# Antibody variants against a molybdopterin synthase subunit

The target is the molybdopterin synthase sulfur carrier subunit from Mortierellaceae: MTQHFKVLYFASAKDASKTDGDKFEWSDNINAEALTKLLLERHPDLAPILKISMFAVNMEYMDQDNSWTVQPGDEVAIIPPVSGG

The starting binder is an antibody Fv: VH: EVQLVQSGAEVKKPGASVKVSCKASGYTFTLHNMHWVRQAPGQGLEWIGGIYILIGETKYRQKFQGRVTMTADTSTSTVYMELSSLRSEDTAVYYCARDTRFYHGGRTYLTIGVWGQGTLVTVSS VL: DVQVTQSPSSLSASVGDRVTITCRSSQSIDDPYDDNELSWYLHKPGKAPQLLIYEVSNRASGVPDRFSGSGSGTDFTLTISSLQPEDFATYYCMQKDFGTYTFGQGTKVEIK

Predicted complex (target, then binder):
Amino acid sequence: MTQHFKVLYFASAKDASKTDGDKFEWSDNINAEALTKLLLERHPDLAPILKISMFAVNMEYMDQDNSWTVQPGDEVAIIPPVSGG
Amino acid sequence: EVQLVQSGAEVKKPGASVKVSCKASGYTFTLHNMHWVRQAPGQGLEWIGGIYILIGETKYRQKFQGRVTMTADTSTSTVYMELSSLRSEDTAVYYCARDTRFYHGGRTYLTIGVWGQGTLVTVSS
Amino acid sequence: DVQVTQSPSSLSASVGDRVTITCRSSQSIDDPYDDNELSWYLHKPGKAPQLLIYEVSNRASGVPDRFSGSGSGTDFTLTISSLQPEDFATYYCMQKDFGTYTFGQGTKVEIK
Repeated sequence: MTQHFKVLYFASAKDASKTDGDKFEWSDNINAEALTKLLLERHPDLAPILKISMFAVNMEYMDQDNSWTVQPGDEVAIIPPVSGG
Repeated sequence: EVQLVQSGAEVKKPGASVKVSCKASGYTFTLHNMHWVRQAPGQGLEWIGGIYILIGETKYRQKFQGRVTMTADTSTSTVYMELSSLRSEDTAVYYCARDTRFYHGGRTYLTIGVWGQGTLVTVSS
Repeated sequence: DVQVTQSPSSLSASVGDRVTITCRSSQSIDDPYDDNELSWYLHKPGKAPQLLIYEVSNRASGVPDRFSGSGSGTDFTLTISSLQPEDFATYYCMQKDFGTYTFGQGTKVEIK
């Protein structure tokens, strides 16, 4: 059974990707760096957004230090720097 | 324990706006999405939209786009839904509803699991 | 938008009967993965809706084991193995799709 995870796009990320979200095939050891690469392969226009953004996984902020990995079924969001919420 | 307490019933005239509040308690407010679902008399449940409080973003069902605004006040742990240009068809019970994390088979699932008590909005001339 | 259709719209049954409600969701037609973010809810007059089943077949905490869910692709089923008096309610399936939710139109279960 092929496992996957989801990325939701909002605001400028939705504009750059032209979609509400994507599904990605899951594999072991997808950390923040690997996730960034997958996102840019799918949507190159996300590059400026990803440079200044953090990730949330299942609505929890994640460190950008590659200390975490995506798990099957995870829902990932791209969060720009705080500017009022 | 998790609670969602909504504001009281409203009676409005066509063309007016209504703003319903939903005060959350018993959990970390920003770590869960809040959604609004309504049920008109004799009708089924209808998702209106949701607010992703952590990221400050919303998604709305297309039929409500342009008439609905959802906001959150993190200082009071309260979500608001404002629906404008009211019509008689907007008469319904409006529920706020929170995403809940469920854990099964090594996976986390997010779906609506906690509901407010509902707010009756009546639109009549 | 995802379309979700339930069958039947209503049914009458006796205590002890096996009840089956079906749900068809259009999401799977366009989905390259076997992603089953389909849930079932119970709704009684004057009360808030209640989650019964998440992710096709998983019972929420406190839900009796007479409730079960199954299905794949576009077709899903909620089964009540032995209907109880407290099961009089309207049942909804709901499909999640990239942070949006679509409810079926509901199935009213009436106790004879």

The site is mostly strands and their adjoining loops. The heavy chain meets a hydrophobic patch of Leu8, Phe10, Met59, Tyr61 and Ile79, while the light chain faces charged residues, including Lys6, Lys23 and Glu75.

Binder residues carry H: or L: for the heavy or light chain, and target residues have no prefix. Numbering is sequential along each chain. All structures and binding effects here come from computational prediction, not laboratory measurement.

## L:F98L

Weaker or stronger: the binder with L:F98L?

Prediction: Stronger, and the edit is kept. In CDR-L3, leucine retains the phenylalanine's packing against Lys6, Leu8, Gly21 and Lys23, giving up Asp22. Neighbouring L:Asp97 gains a salt bridge to Lys23, so the smaller side chain may let the loop settle better.

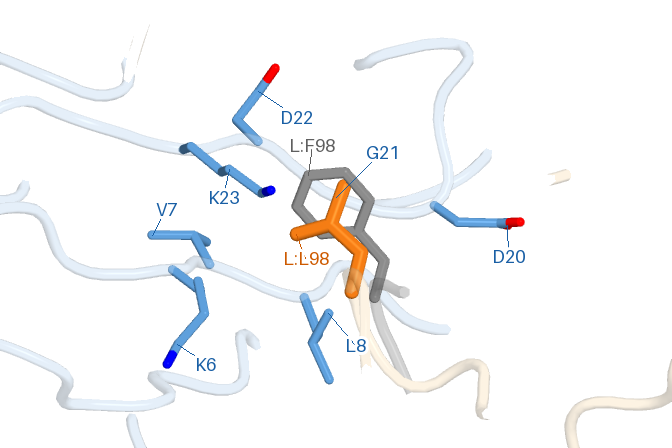
L:F98L near Lys6, Leu8 and Lys23, with the old side chain gray, the new one orange and target residues blue. These views use one predicted model apiece and draw its polar contacts as dashes; some don't hold up in repeat predictions, and the text doesn't count them.

## H:L110R

Is it true that H:L110R would leave binding unaffected?

Prediction: No, binding would rise, making this the best design so far. The CDR-H3 leucine rests against Asn58 and Glu75, whereas arginine hydrogen-bonds to the Asn58 backbone. A polar side chain probably suits these polar surroundings better.

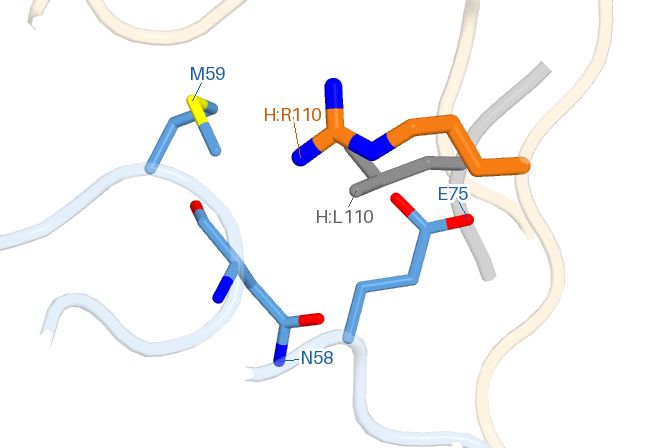
H:L110R beside Asn58, Met59 and Glu75.

## H:E57L

Is H:E57L bad news for binding?

Prediction: Yes, it's bad news, and the edit is dropped. In CDR-H2, H:Glu57 touches Phe10 and hydrogen-bonds to Ser83. Leucine keeps the Phe10 contact but cannot make that bond, which may explain the decline.

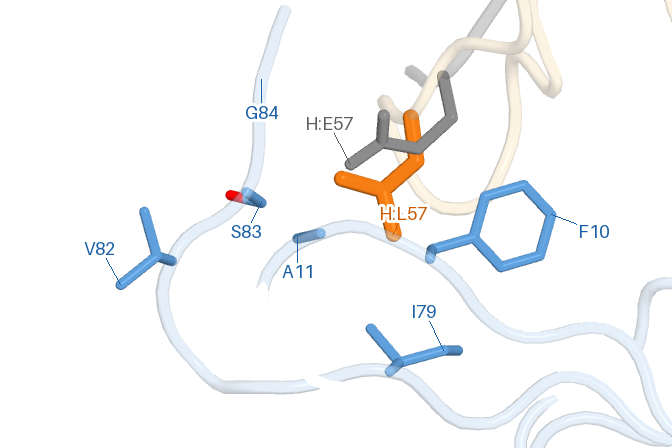
H:E57L beside Phe10 and Ser83.

## H:R110L/L:Y33N

Does H:R110L/L:Y33N improve binding, or is it a liability?

Prediction: It's a serious liability, and neither edit stays. It removes the arginine bonded to Asn58 and a CDR-L1 tyrosine lying against His4, Lys23, Phe24 and Glu25. The mutant cannot be placed reliably on the target, so its contacts are unknown. Undoing the earlier gain at H:110 probably explains part of the loss.

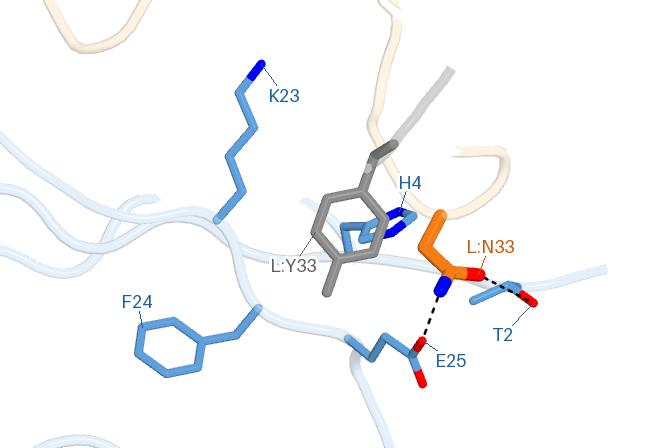
L:Y33N with His4, Lys23, Phe24 and Glu25.

## L:Y33M

Assuming the L:Y33M mutant were built, would it beat the best design so far?

Prediction: Probably not; they'd be even, so tyrosine stays. Methionine covers the same target residues without the tyrosine's hydrogen bond to the Glu25 backbone, suggesting that neither ring nor bond is essential.

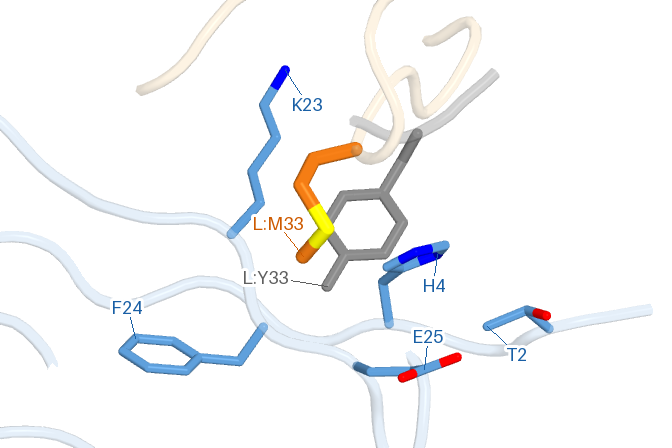
L:Y33M beside His4, Lys23, Phe24 and Glu25.

## H:E57A

Is the binder weaker or stronger with H:E57A?

Prediction: Much weaker, so glutamate stays. Alanine still touches Phe10, but the Ser83 bond disappears and H:Tyr52 leaves Met59. Both replacements here lack the carboxylate, and alanine may fare worse than leucine because it also offers less packing surface.

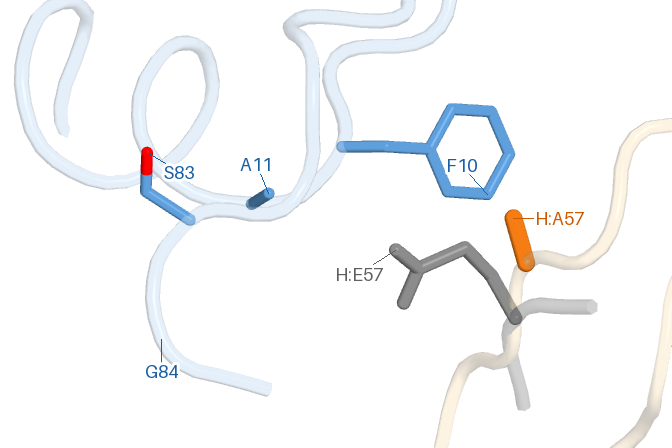
H:E57A beside Phe10 and Ser83.

## L:Y33I

Is it true that L:Y33I would leave binding unaffected?

Prediction: Yes, essentially, and the edit is not adopted. Isoleucine keeps the tyrosine's contacts with His4, Lys23 and Phe24 but loses Glu25, which therefore seems to contribute little.

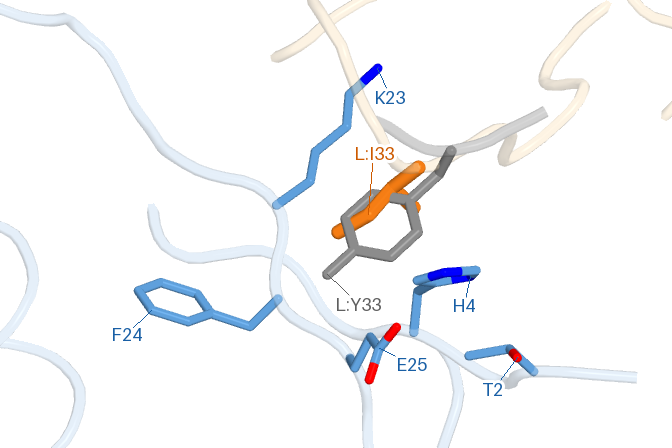
L:Y33I near His4, Lys23, Phe24 and Glu25.

## H:I55W

Would H:I55W be bad news for binding?

Prediction: Yes, very bad news, so isoleucine stays. This CDR-H2 residue fits against Phe10, Tyr61 and Ile79. Tryptophan also reaches Ala56, Met59 and Ala77 and hydrogen-bonds to Tyr61. However, H:Tyr52 loses Met59, and H:Leu31 and H:Leu54 lose Glu60. The bulky ring may win its contacts by displacing its neighbours.

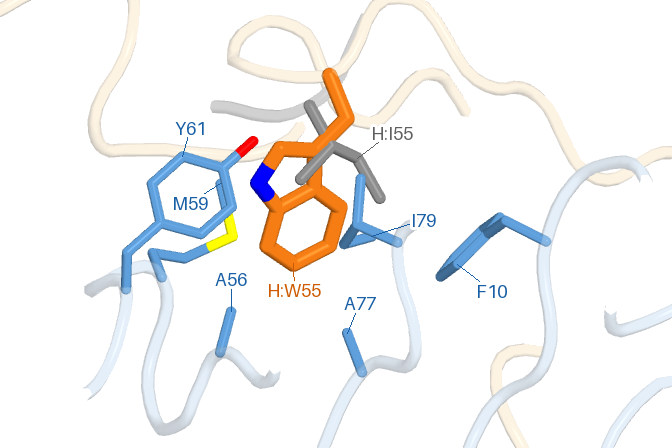
H:I55W among Phe10, Met59, Tyr61 and Ile79.

## H:N33L

Does H:N33L improve binding, or is it a liability?

Prediction: It's a major liability and is discarded. The CDR-H1 asparagine sits against Met59. Leucine might seem a natural partner for methionine, but the mutant has no dependable modelled position on the target, leaving the cause unclear.

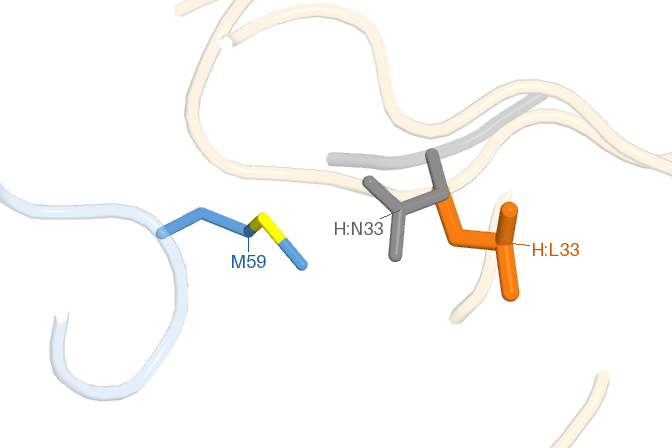
H:N33L with Met59.

## H:L31K/H:R110H

If H:L31K/H:R110H were built, would it beat the best design so far?

Prediction: Most likely yes, by a wide margin, and both edits are carried forward. In CDR-H1, lysine turns the leucine's simple contact with Glu60 into a salt bridge. Histidine trades the arginine's bond to the Asn58 backbone for one to the Gly73 backbone and leans on Glu75, while H:Thr108 gains a bond to Asp74. Charge pairing plausibly helps, but neither edit can take sole credit.

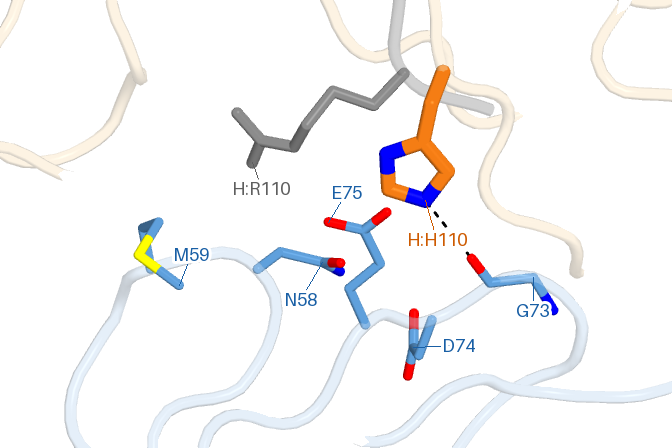
H:R110H near Asn58, Gly73, Asp74 and Glu75.

## H:L54E/L:Y33R

Weaker or stronger: the binder with H:L54E/L:Y33R?

Prediction: Weaker, and both edits are dropped. In CDR-H2, glutamate keeps the leucine's contact with Tyr61 but loses Met59. Arginine gives up the tyrosine's contact with Lys23 and finds no lasting partner. A charge on the hydrophobic patch, repulsion from Lys23, or both could be responsible.

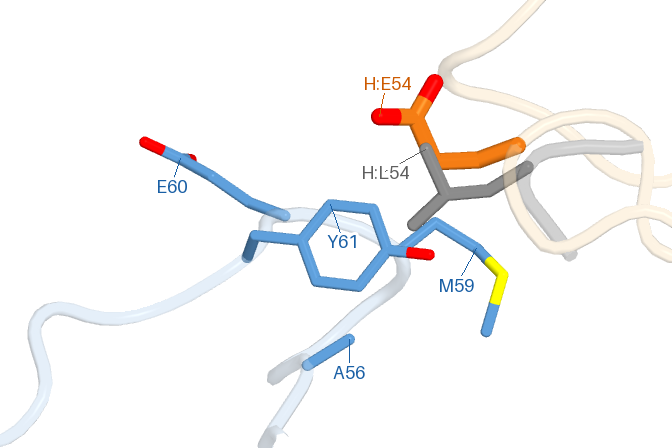
H:L54E beside Met59, Glu60 and Tyr61.

## L:Y33M on the updated design

Is it true that L:Y33M would leave this design's binding unaffected?

Prediction: Yes, essentially unaffected, and tyrosine again stays. By now it touches only Lys23, and methionine merely grazes Met1. The position appears peripheral in this arrangement.

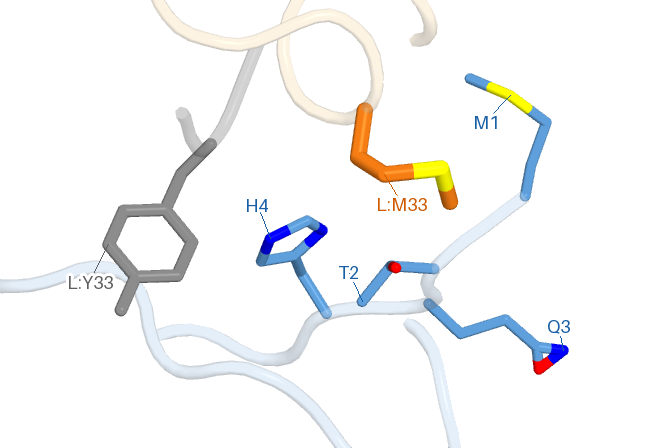
L:Y33M near Met1 and His4, with the old binder laid onto the new pose.

## H:L54D/L:D97K

Does H:L54D/L:D97K spell bad news for binding?

Prediction: Yes, binding falls sharply, and neither edit is kept. Aspartate hydrogen-bonds to Tyr61 but abandons the leucine's contact with Met59. The charge reversal in CDR-L3 breaks a salt bridge to Lys23, and L:Asp35 and L:Leu98 also lose hold of that lysine. Either change could account for the damage.

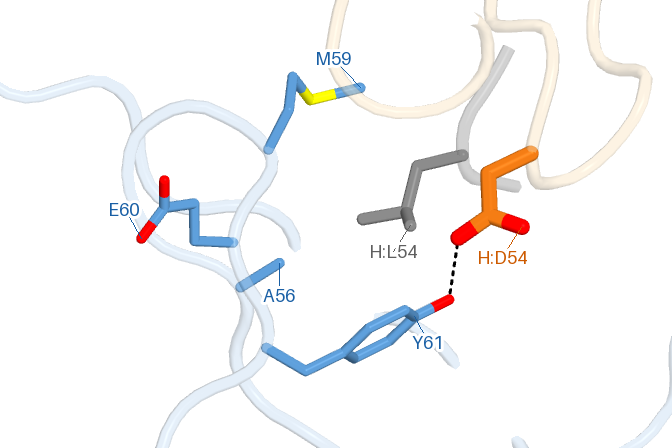
H:L54D beside Met59, Glu60 and Tyr61.

## H:T108V

Does H:T108V improve binding, or is it a liability?

Prediction: Neither; it's neutral, and threonine stays. Similar in shape, valine preserves this CDR-H3 residue's backbone bond to Pro72 and its contact with Gly73. It touches Asp74 without hydrogen-bonding, so the hydroxyl seems dispensable.

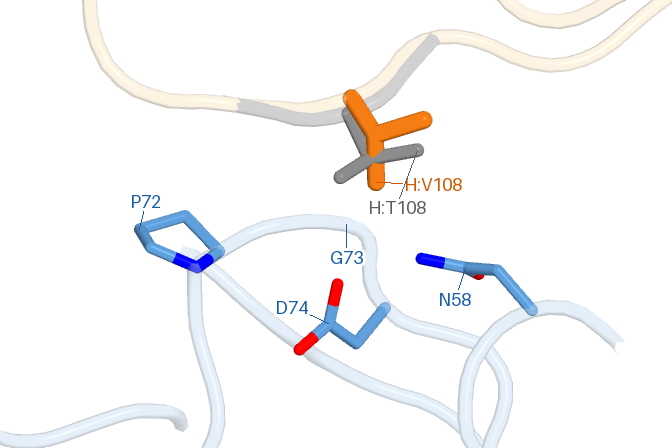
H:T108V beside Pro72, Gly73 and Asp74.

## H:R107L

Assuming the H:R107L mutant were built, would it beat the best design so far?

Prediction: Probably not; it would fall short, so arginine stays. Leucine keeps the Pro72 contact and adds Gln3, but elsewhere in CDR-H3, H:Arg101 loses its bond to the Asn58 backbone and H:Thr108 its bond to Asp74. The arginine may help position the loop.

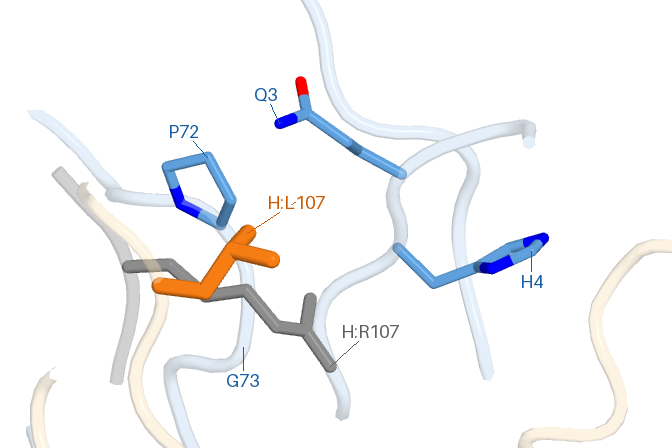
H:R107L near Gln3 and Pro72.

## H:H110T

Weaker or stronger: the binder with H:H110T?

Prediction: Neither, and histidine stays. Threonine loses the Gly73 bond and only brushes Glu75, so those contacts appear optional. The earlier paired gain may thus owe more to H:Lys31, or to removing the arginine, than to histidine itself.

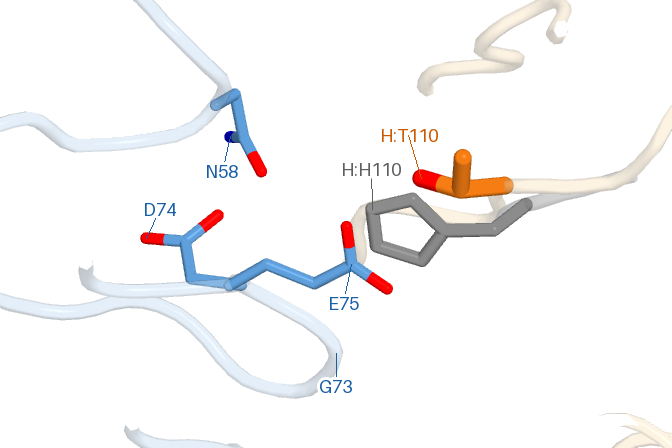
H:H110T near Gly73 and Glu75.

## The best design overall

The top-ranked design carries H:L31K/H:L110H/L:F98L relative to the start and is predicted to bind far better, with a confidently modelled interface.

Its sequence is: VH: EVQLVQSGAEVKKPGASVKVSCKASGYTFTKHNMHWVRQAPGQGLEWIGGIYILIGETKYRQKFQGRVTMTADTSTSTVYMELSSLRSEDTAVYYCARDTRFYHGGRTYHTIGVWGQGTLVTVSS VL: DVQVTQSPSSLSASVGDRVTITCRSSQSIDDPYDDNELSWYLHKPGKAPQLLIYEVSNRASGVPDRFSGSGSGTDFTLTISSLQPEDFATYYCMQKDLGTYTFGQGTKVEIK

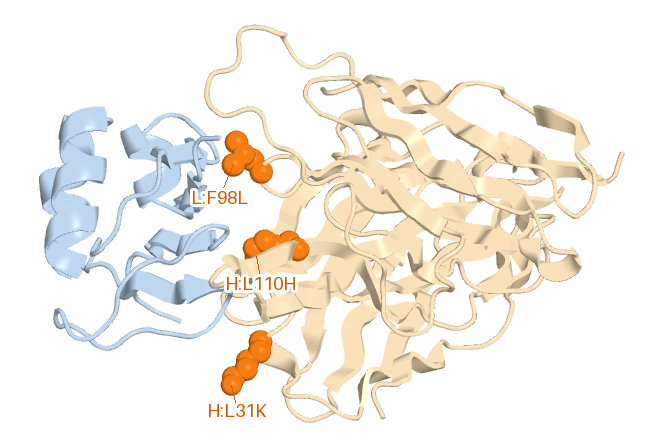
The final complex, with the target pale blue, the binder pale orange and side chains that differ from the start as orange spheres.

## What this target wants

The predictions favor a hydrophobic centre, with H:Tyr52, H:Leu54 and H:Ile55 covering the patch around Phe10 and Met59. Complementary charges surround it: H:Lys31 pairs with Glu60, H:Lys59 with Asp20, L:Glu37 with Lys6, L:Lys96 with Glu75, and both L:Asp35 and L:Asp97 with Lys23.

They also favor leucine over phenylalanine at L:98, a polar residue at H:110, and keeping H:Asn33, H:Glu57 and H:Arg107. There is some freedom at H:108, which accepts valine, and at L:33, which accepts methionine or isoleucine.

They argue against tryptophan at H:55, leucine at H:33 or H:107, and nonpolar replacements at H:57. Acids at H:54, lysine at L:97, and asparagine or arginine at L:33 are also suspect, although their predicted losses come only from paired edits.